Design review of a minibinder against RuvC

The target was the crossover junction endodeoxyribonuclease RuvC from Thermoactinomycetaceae, possibly a single domain of it: MTKRYLGLDLSISRPGFAVLEIKRRKPVLIFCRHIKTNAKLSHGDRLAHIKAHVDALRYDYGPFDAVIREKAFHNARVNATAGGYKVAGIIDYTLRGYDIVEIANSTVKKSLTDNGRADKWEVEREVKRWFPSQDFKTDDESDAVAVCLTYLLRENLINDARG

The starting design was a 93-residue minibinder: MSEVSMALSPELVEALRANRSAAVAAVRAFAAGDEDFADISSDEDVERAVDTIIEEGARGRLRDRRLYVLLYYFFSVVVGDSDMLERGVRRRR

Backbone model:
Amino acid sequence: MTKRYLGLDLSISRPGFAVLEIKRRKPVLIFCRHIKTNAKLSHGDRLAHIKAHVDALRYDYGPFDAVIREKAFHNARVNATAGGYKVAGIIDYTLRGYDIVEIANSTVKKSLTDNGRADKWEVEREVKRWFPSQDFKTDDESDAVAVCLTYLLRENLINDARG
Amino acid sequence: MSEVSMALSPELVEALRANRSAAVAAVRAFAAGDEDFADISSDEDVERAVDTIIEEGARGRLRDRRLYVLLYYFFSVVVGDSDMLERGVRRRR
């Protein structure tokens, strides 16, 4: 039985989505996209936009064995993180029947690069090594994959590609 | 691997038909400015998208993922009950 995992990048403007399968302890990337929400709409309508995409993914690729998202910043000083909390909220509500796993950004960096302070491009480079034929359009897409890979490695569900 | 198609219950089909103008307005608002929906730009395109959702959904042949997104948006924003949609759809292969 093929297990499936949904990875999510938290952004109200350009969220990223990734669906990974496990086949013989290897990850297979079966969906990877970002969307752009309409900045002229209210945050409520933009969240509904994101929810609609999540509902469609759950329908088309579900059920998921786990849903993985980056942990929202708790003590952020800037308004830029308010959208992330709102996205986390709509995700948690929409997928309330699933195991939702939160992973800190530093944990993703440490898992994929062996450096918890790695630059974003270093994480992207490692994701591309796992999926060299994938054309990632934005870092939101590779970030969604990254958080999911981190979970799969942590849970010993896939073999480490760094062989 | 064949793509999943969506079938709408008769109840959902009737709800969309009865509220077609609201569905058209919702699709127009959603598709505006969204690059994934650039081909749904004219009023005629919007009308056709709604009619395709209804017709292909009633026949169990709705396969276009973007049209799933539009349908989920309508029930979330206009009806306020996306769980109603979840109860009235069937997965087809």

The site centred on the target helix running from A48 to Y61, flanked by strand residues such as F31 and R33 and loop residues such as K36 and N38. Binder V69, Y72 and Y73 lay along that helix, while binder V4, M6, Y68, V89 and R91 gathered around target Y59.

All structures and binding effects here, however plausible, were computed and not measured. Mutations refer to the binder, and each step was made on and compared with the template, the best design up to that point.

Step 1. M6S decreased predicted affinity. The methionine had rested against target Y59, and without it the model could not place the binder reliably. Serine was probably too short and polar to cover the aromatic ring.

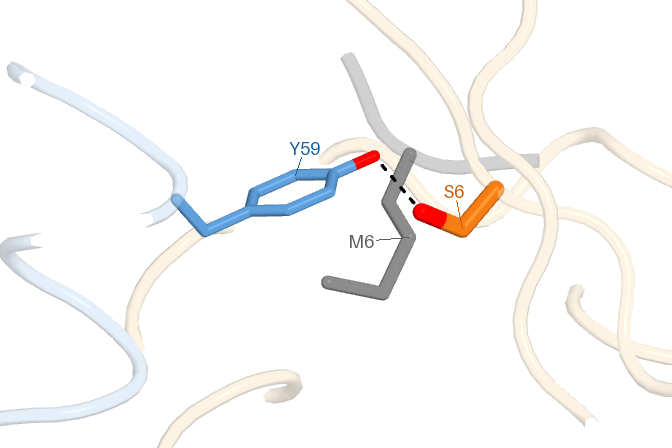
M6S beside target Y59, with the old side chain in gray, the new one in orange and target residues in blue. The close-ups each come from a single predicted structure, whose polar contacts are dashed; a bond that most other predictions lack is treated as absent in the text.

Step 2. M6F also scored below the template, and its binding mode was uncertain. Hydrophobicity alone was evidently not enough beside target Y59, where a rigid ring may have fitted less well than flexible methionine.

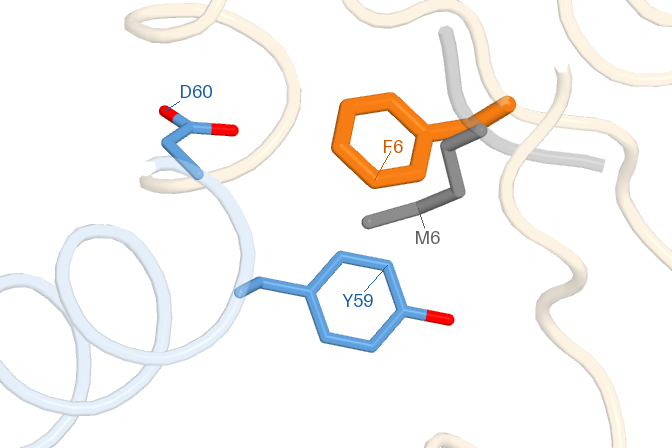
M6F with target Y59 and D60.

Step 3. With M6L/E35D/Y73N, predicted affinity fell. The original residues had supplied packing on target Y59, a salt bridge to target K36 and cover for target A48 and H49, respectively. No dependable complex emerged, and the loss could not be assigned to any one mutation.

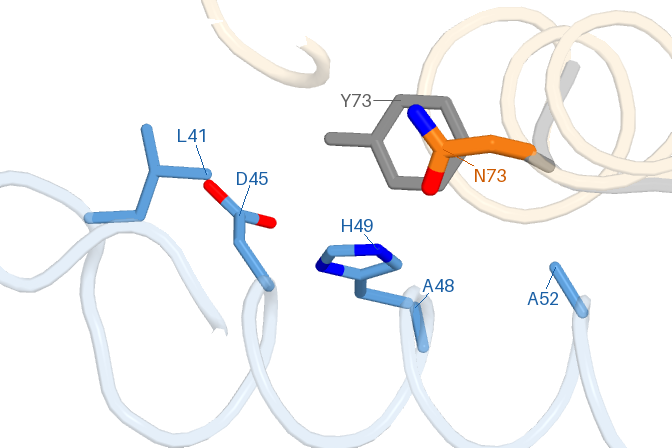
Y73N with target L41, D45, A48, H49 and A52.

Step 4. V69Y scored below the template. Valine had sat against target A52 and H53, whereas the tyrosine variant found no convincing placement. A large ring probably needed more room than the two facing helices allowed.

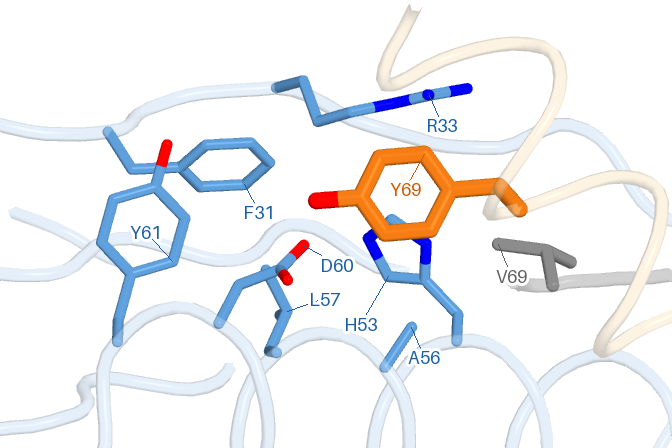
V69Y with target residues including H53, A56, D60 and Y61.

Step 5. Y72N lowered predicted affinity and left the docking in doubt. The tyrosine had spanned target A52, D55, A56 and Y59. Small, polar asparagine was unlikely to replace such a broad contact over the alanines and the ring.

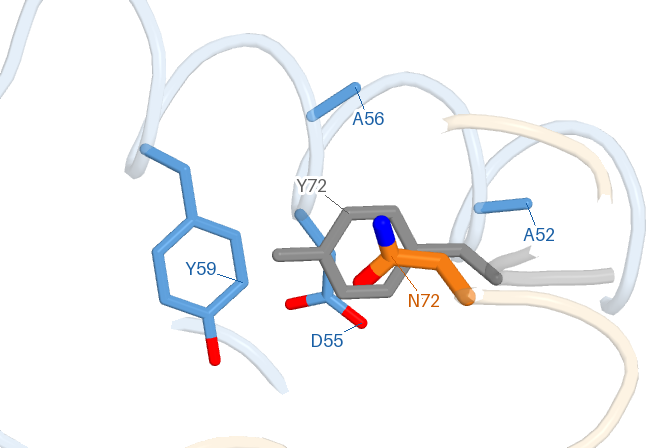
Y72N with target A52, D55, A56 and Y59.

Step 6. S76Y scored about level with the template and was not kept. Serine had only grazed target K51, while tyrosine lay against it and hydrogen-bonded to both K51 and D55. Elsewhere, binder R91 lost its hydrogen bond to the backbone of target D60, which may have offset the gain.

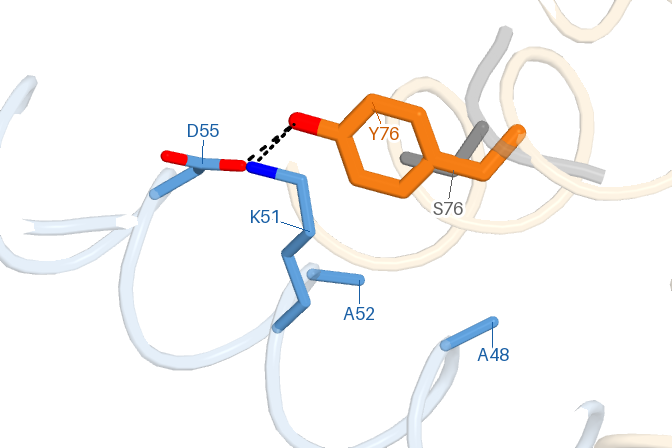
S76Y with target A48, K51, A52 and D55.

Step 7. Predicted affinity decreased with M6Q/F30Y/R65M. Binder M6 had contacted target Y59, and binder F30 target H49. Binder R65 had lain against target F31 and Y61, with a hydrogen bond to Y61 and a salt bridge to target D60 that methionine could not reproduce. The variant's geometry was too uncertain to show which change mattered.

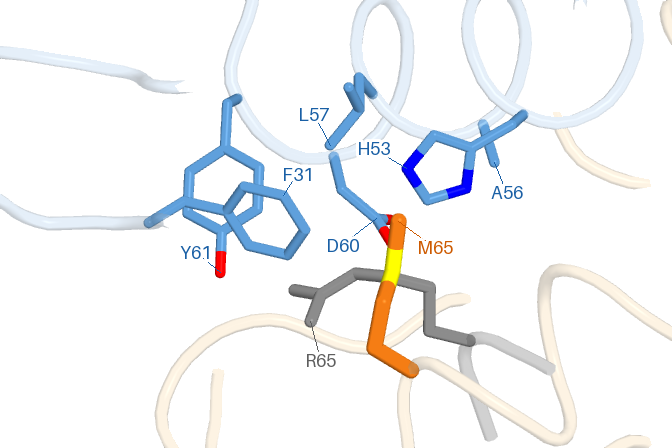
R65M with target residues including F31, D60 and Y61.

Step 8. D34Y/E35Y/D36S scored below the template, with no trustworthy model of the complex. Binder E35 had formed a salt bridge with target K36, and the flanking aspartates had brushed the region around target R33, K36 and H49. Removing three acids from a loop facing basic residues plausibly cost electrostatic attraction, though their separate effects were unresolved.

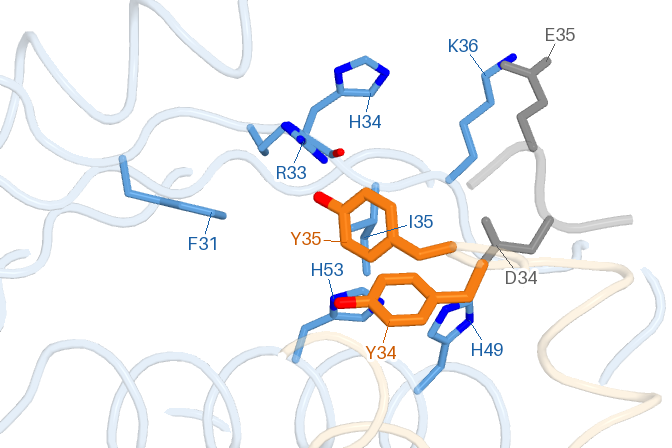
D34Y/E35Y, laid onto the earlier design's pose, with target residues including R33, K36, H49 and H53.

Step 9. F30S sharply decreased predicted affinity, and the binder no longer had a well-defined position. The phenylalanine had packed against target H49. The size of this single-mutation loss suggested that the ring anchored that end of the interface, supported the binder's own fold, or both.

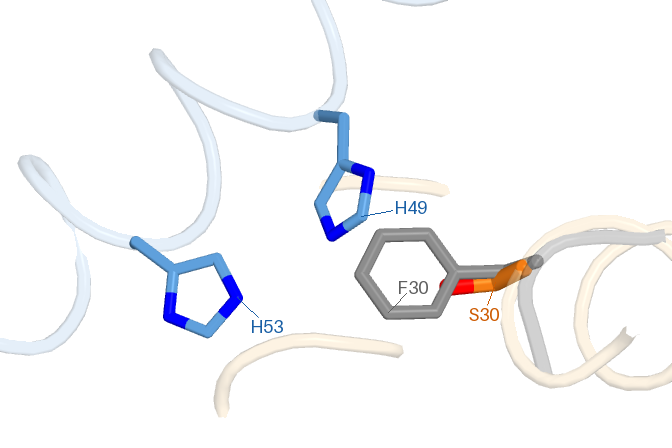
F30S, laid onto the earlier design's pose, with target H49 and H53.

Step 10. Y72F increased predicted affinity and became the template. Phenylalanine kept the packing on target D55, A56 and Y59, so the hydroxyl appeared dispensable. It lost the contact with target A52, however, and binder Y73 lost its contact with target H49, so the contacts did not explain the gain.

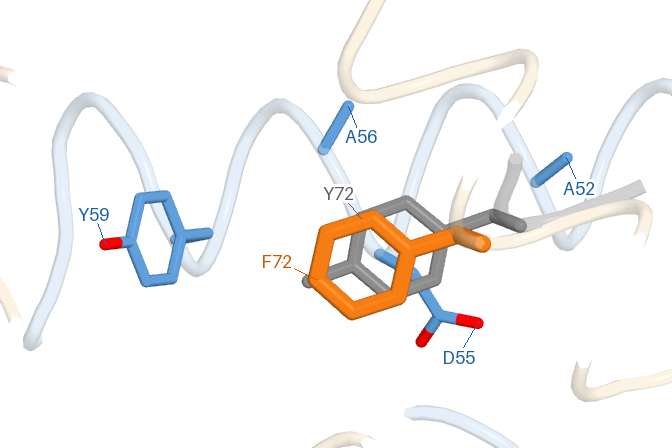
Y72F with target A52, D55, A56 and Y59.

Step 11. G33Q scored far above the template and was carried forward. Glycine had been only marginally in touch with the target, whereas glutamine reached target N38 and L41 and settled against them. Binder Y73 also gained contact with target A52, although binder R93 came near the like-charged target R4. Glutamine probably filled an empty edge of the interface, and it may have steadied the binder's first helix, since it favors helices more than glycine does.

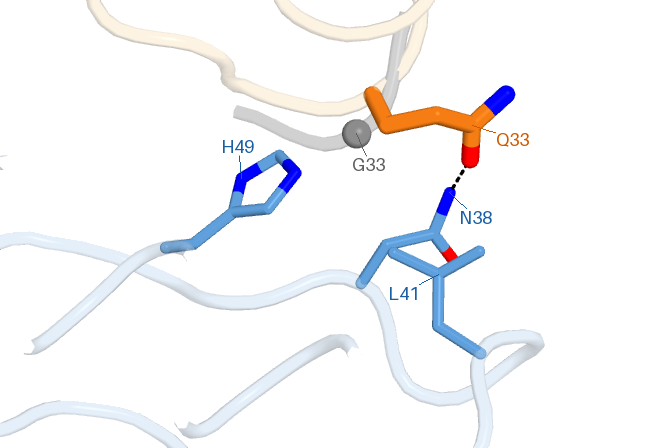
G33Q with target N38, L41 and H49.

Step 12. F72E caused a large drop in predicted affinity, leaving no credible docked structure. It removed the ring lying on target D55, A56 and Y59 and would have put a negative charge beside D55. Together with Y72N, this pointed to a need for an aromatic side chain here.

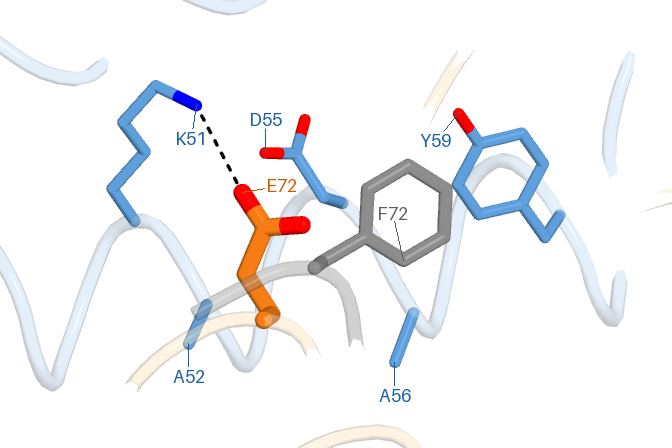
F72E with target K51, A52, D55, A56 and Y59.

Step 13. D34E scored below the template. Aspartate had packed against target H49 and hydrogen-bonded to target H53, while glutamate hydrogen-bonded to both and shifted its packing to H53. Binder Q33 and V77 gained contacts with target H49 and A48, respectively. These changes did not account for the loss, though the longer side chain may have been costlier to hold in place.

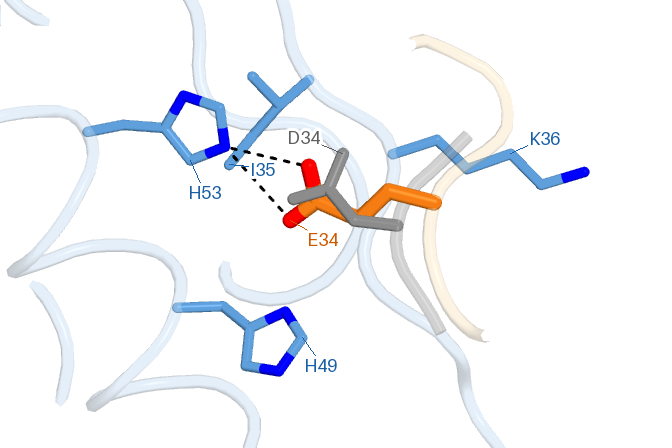
D34E with target I35, K36, H49 and H53.

Step 14. Predicted affinity fell steeply with R90Y. The backbone hydrogen bond from this position to target Y59 survived, and binder Q33 and V77 gained contacts as in step 13. However, binder S2 lost its hydrogen bond to target D60, and binder V4 and S5 lost their contacts with target Y59. The arginine may have helped indirectly, by holding the binder's N-terminal segment in place.

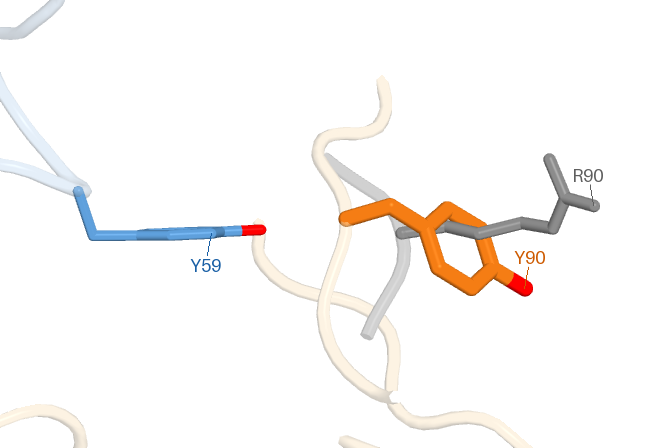
R90Y with target Y59.

Step 15. S76T raised predicted affinity, giving a new template. Serine had skimmed target K51, and threonine made similarly light contact with target A48, K51 and D55. The clearer gains were elsewhere: binder Q33 packed against and hydrogen-bonded to target H49, and binder V4 met target D60. The added methyl group may have subtly adjusted how the binder sat, achieving more than the direct hydrogen bonds of tyrosine had in step 6.

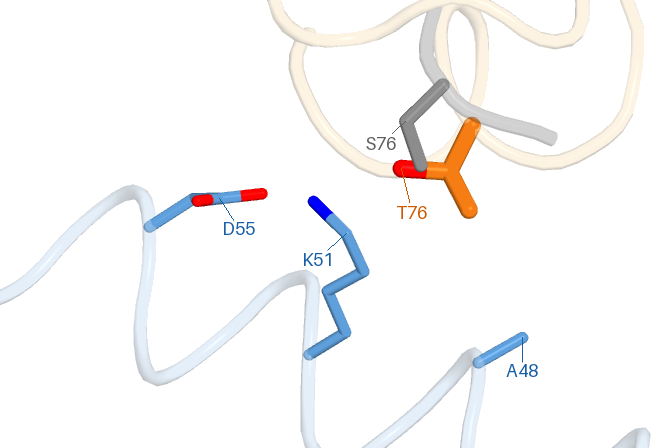
S76T with target A48, K51 and D55.

Step 16. V69I/F72Y/V89S scored above the template, and all three mutations were kept. Isoleucine covered target A52, H53 and A56 as valine had, and the restored tyrosine matched phenylalanine on target D55, A56 and Y59. Serine gave up most of valine's contact with target Y59. Binder V4 lost its packing on target D60, binder S5 lost its backbone hydrogen bond to target Y59, and binder E3 approached the like-charged D60. The contacts offered no clear reason for the gain, and no single mutation could be credited.

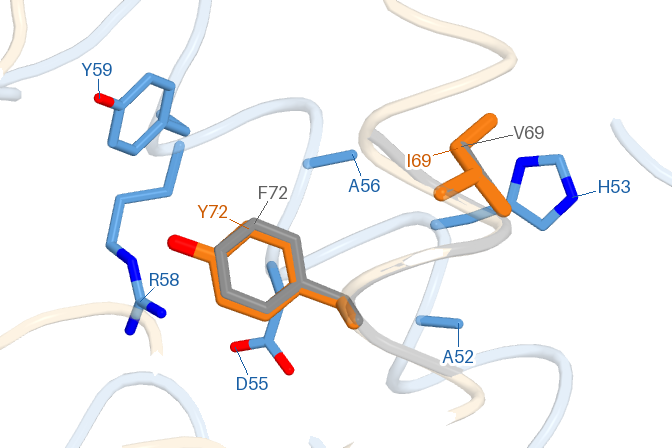
F72Y and V69I with target A52, H53, D55, A56, R58 and Y59.

Step 17. V4M/R65S/S89N scored far below the template. Methionine made only glancing contact with target Y59, where valine had packed, and asparagine at 89 stayed as peripheral as serine. Serine at 65 traded arginine's packing on target F31 and D60 for a hydrogen bond to D60. Binder E3 also lost its salt bridge to target R4 and its backbone hydrogen bond to target D60. These losses apparently outweighed the relief of like-charge pairings and new contacts from binder S5 and Y68, but the mutations were not tested separately.

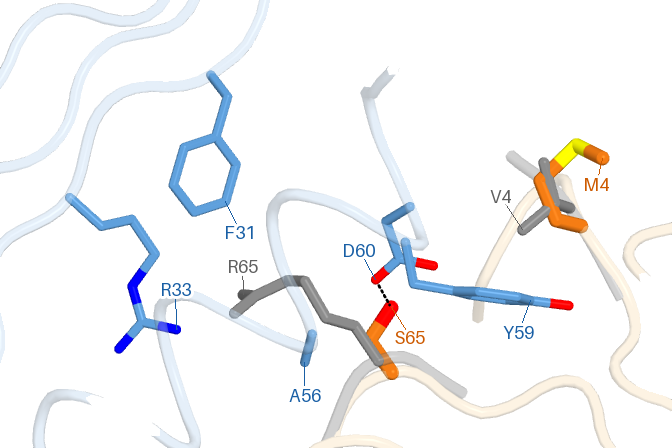
R65S and V4M with target F31, R33, A56, Y59 and D60.

The best design came from step 16 and differed from the start by G33Q/V69I/S76T/V89S. It scored far above the starting design and had a confidently predicted interface.

Its sequence was: MSEVSMALSPELVEALRANRSAAVAAVRAFAAQDEDFADISSDEDVERAVDTIIEEGARGRLRDRRLYILLYYFFTVVVGDSDMLERGSRRRR

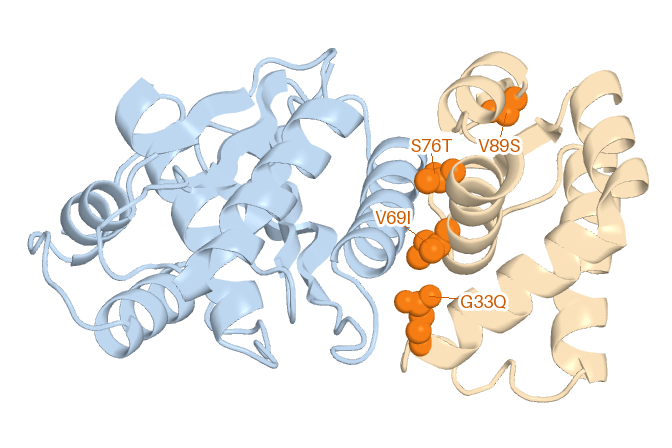
The final complex, with the target in pale blue, the binder in pale orange and the side chains that differ from the start as orange spheres.

Overall, the predictions favored close cover of the target's A48 to Y61 helix. On the binder, that meant an aromatic F or Y at 72 over target D55, A56 and Y59, a compact V or I at 69 over target A52 and H53, F30 against target H49, and a small threonine at 76. Target Y59 was the hub, enclosed by binder V4, M6, Y68, Y72 and R91 and hydrogen-bonded by the binder backbone at 90 and 91. At the other end, the models preferred binder Q33 against target L41 and H49, followed by an acidic loop in which D34 met target H49 and H53, E35 met target K36, and D36 met target R33.

The predictions argued against polar or acidic replacements for the ring at binder position 72, serine at 30, a bulky ring at 69, lengthening D34, stripping the loop of its acids, and replacing M6 or R90. Binder R65 and Y73 also looked worth keeping, though they were changed only in combinations. Extra hydrogen bonds alone were a poor guide to predicted affinity.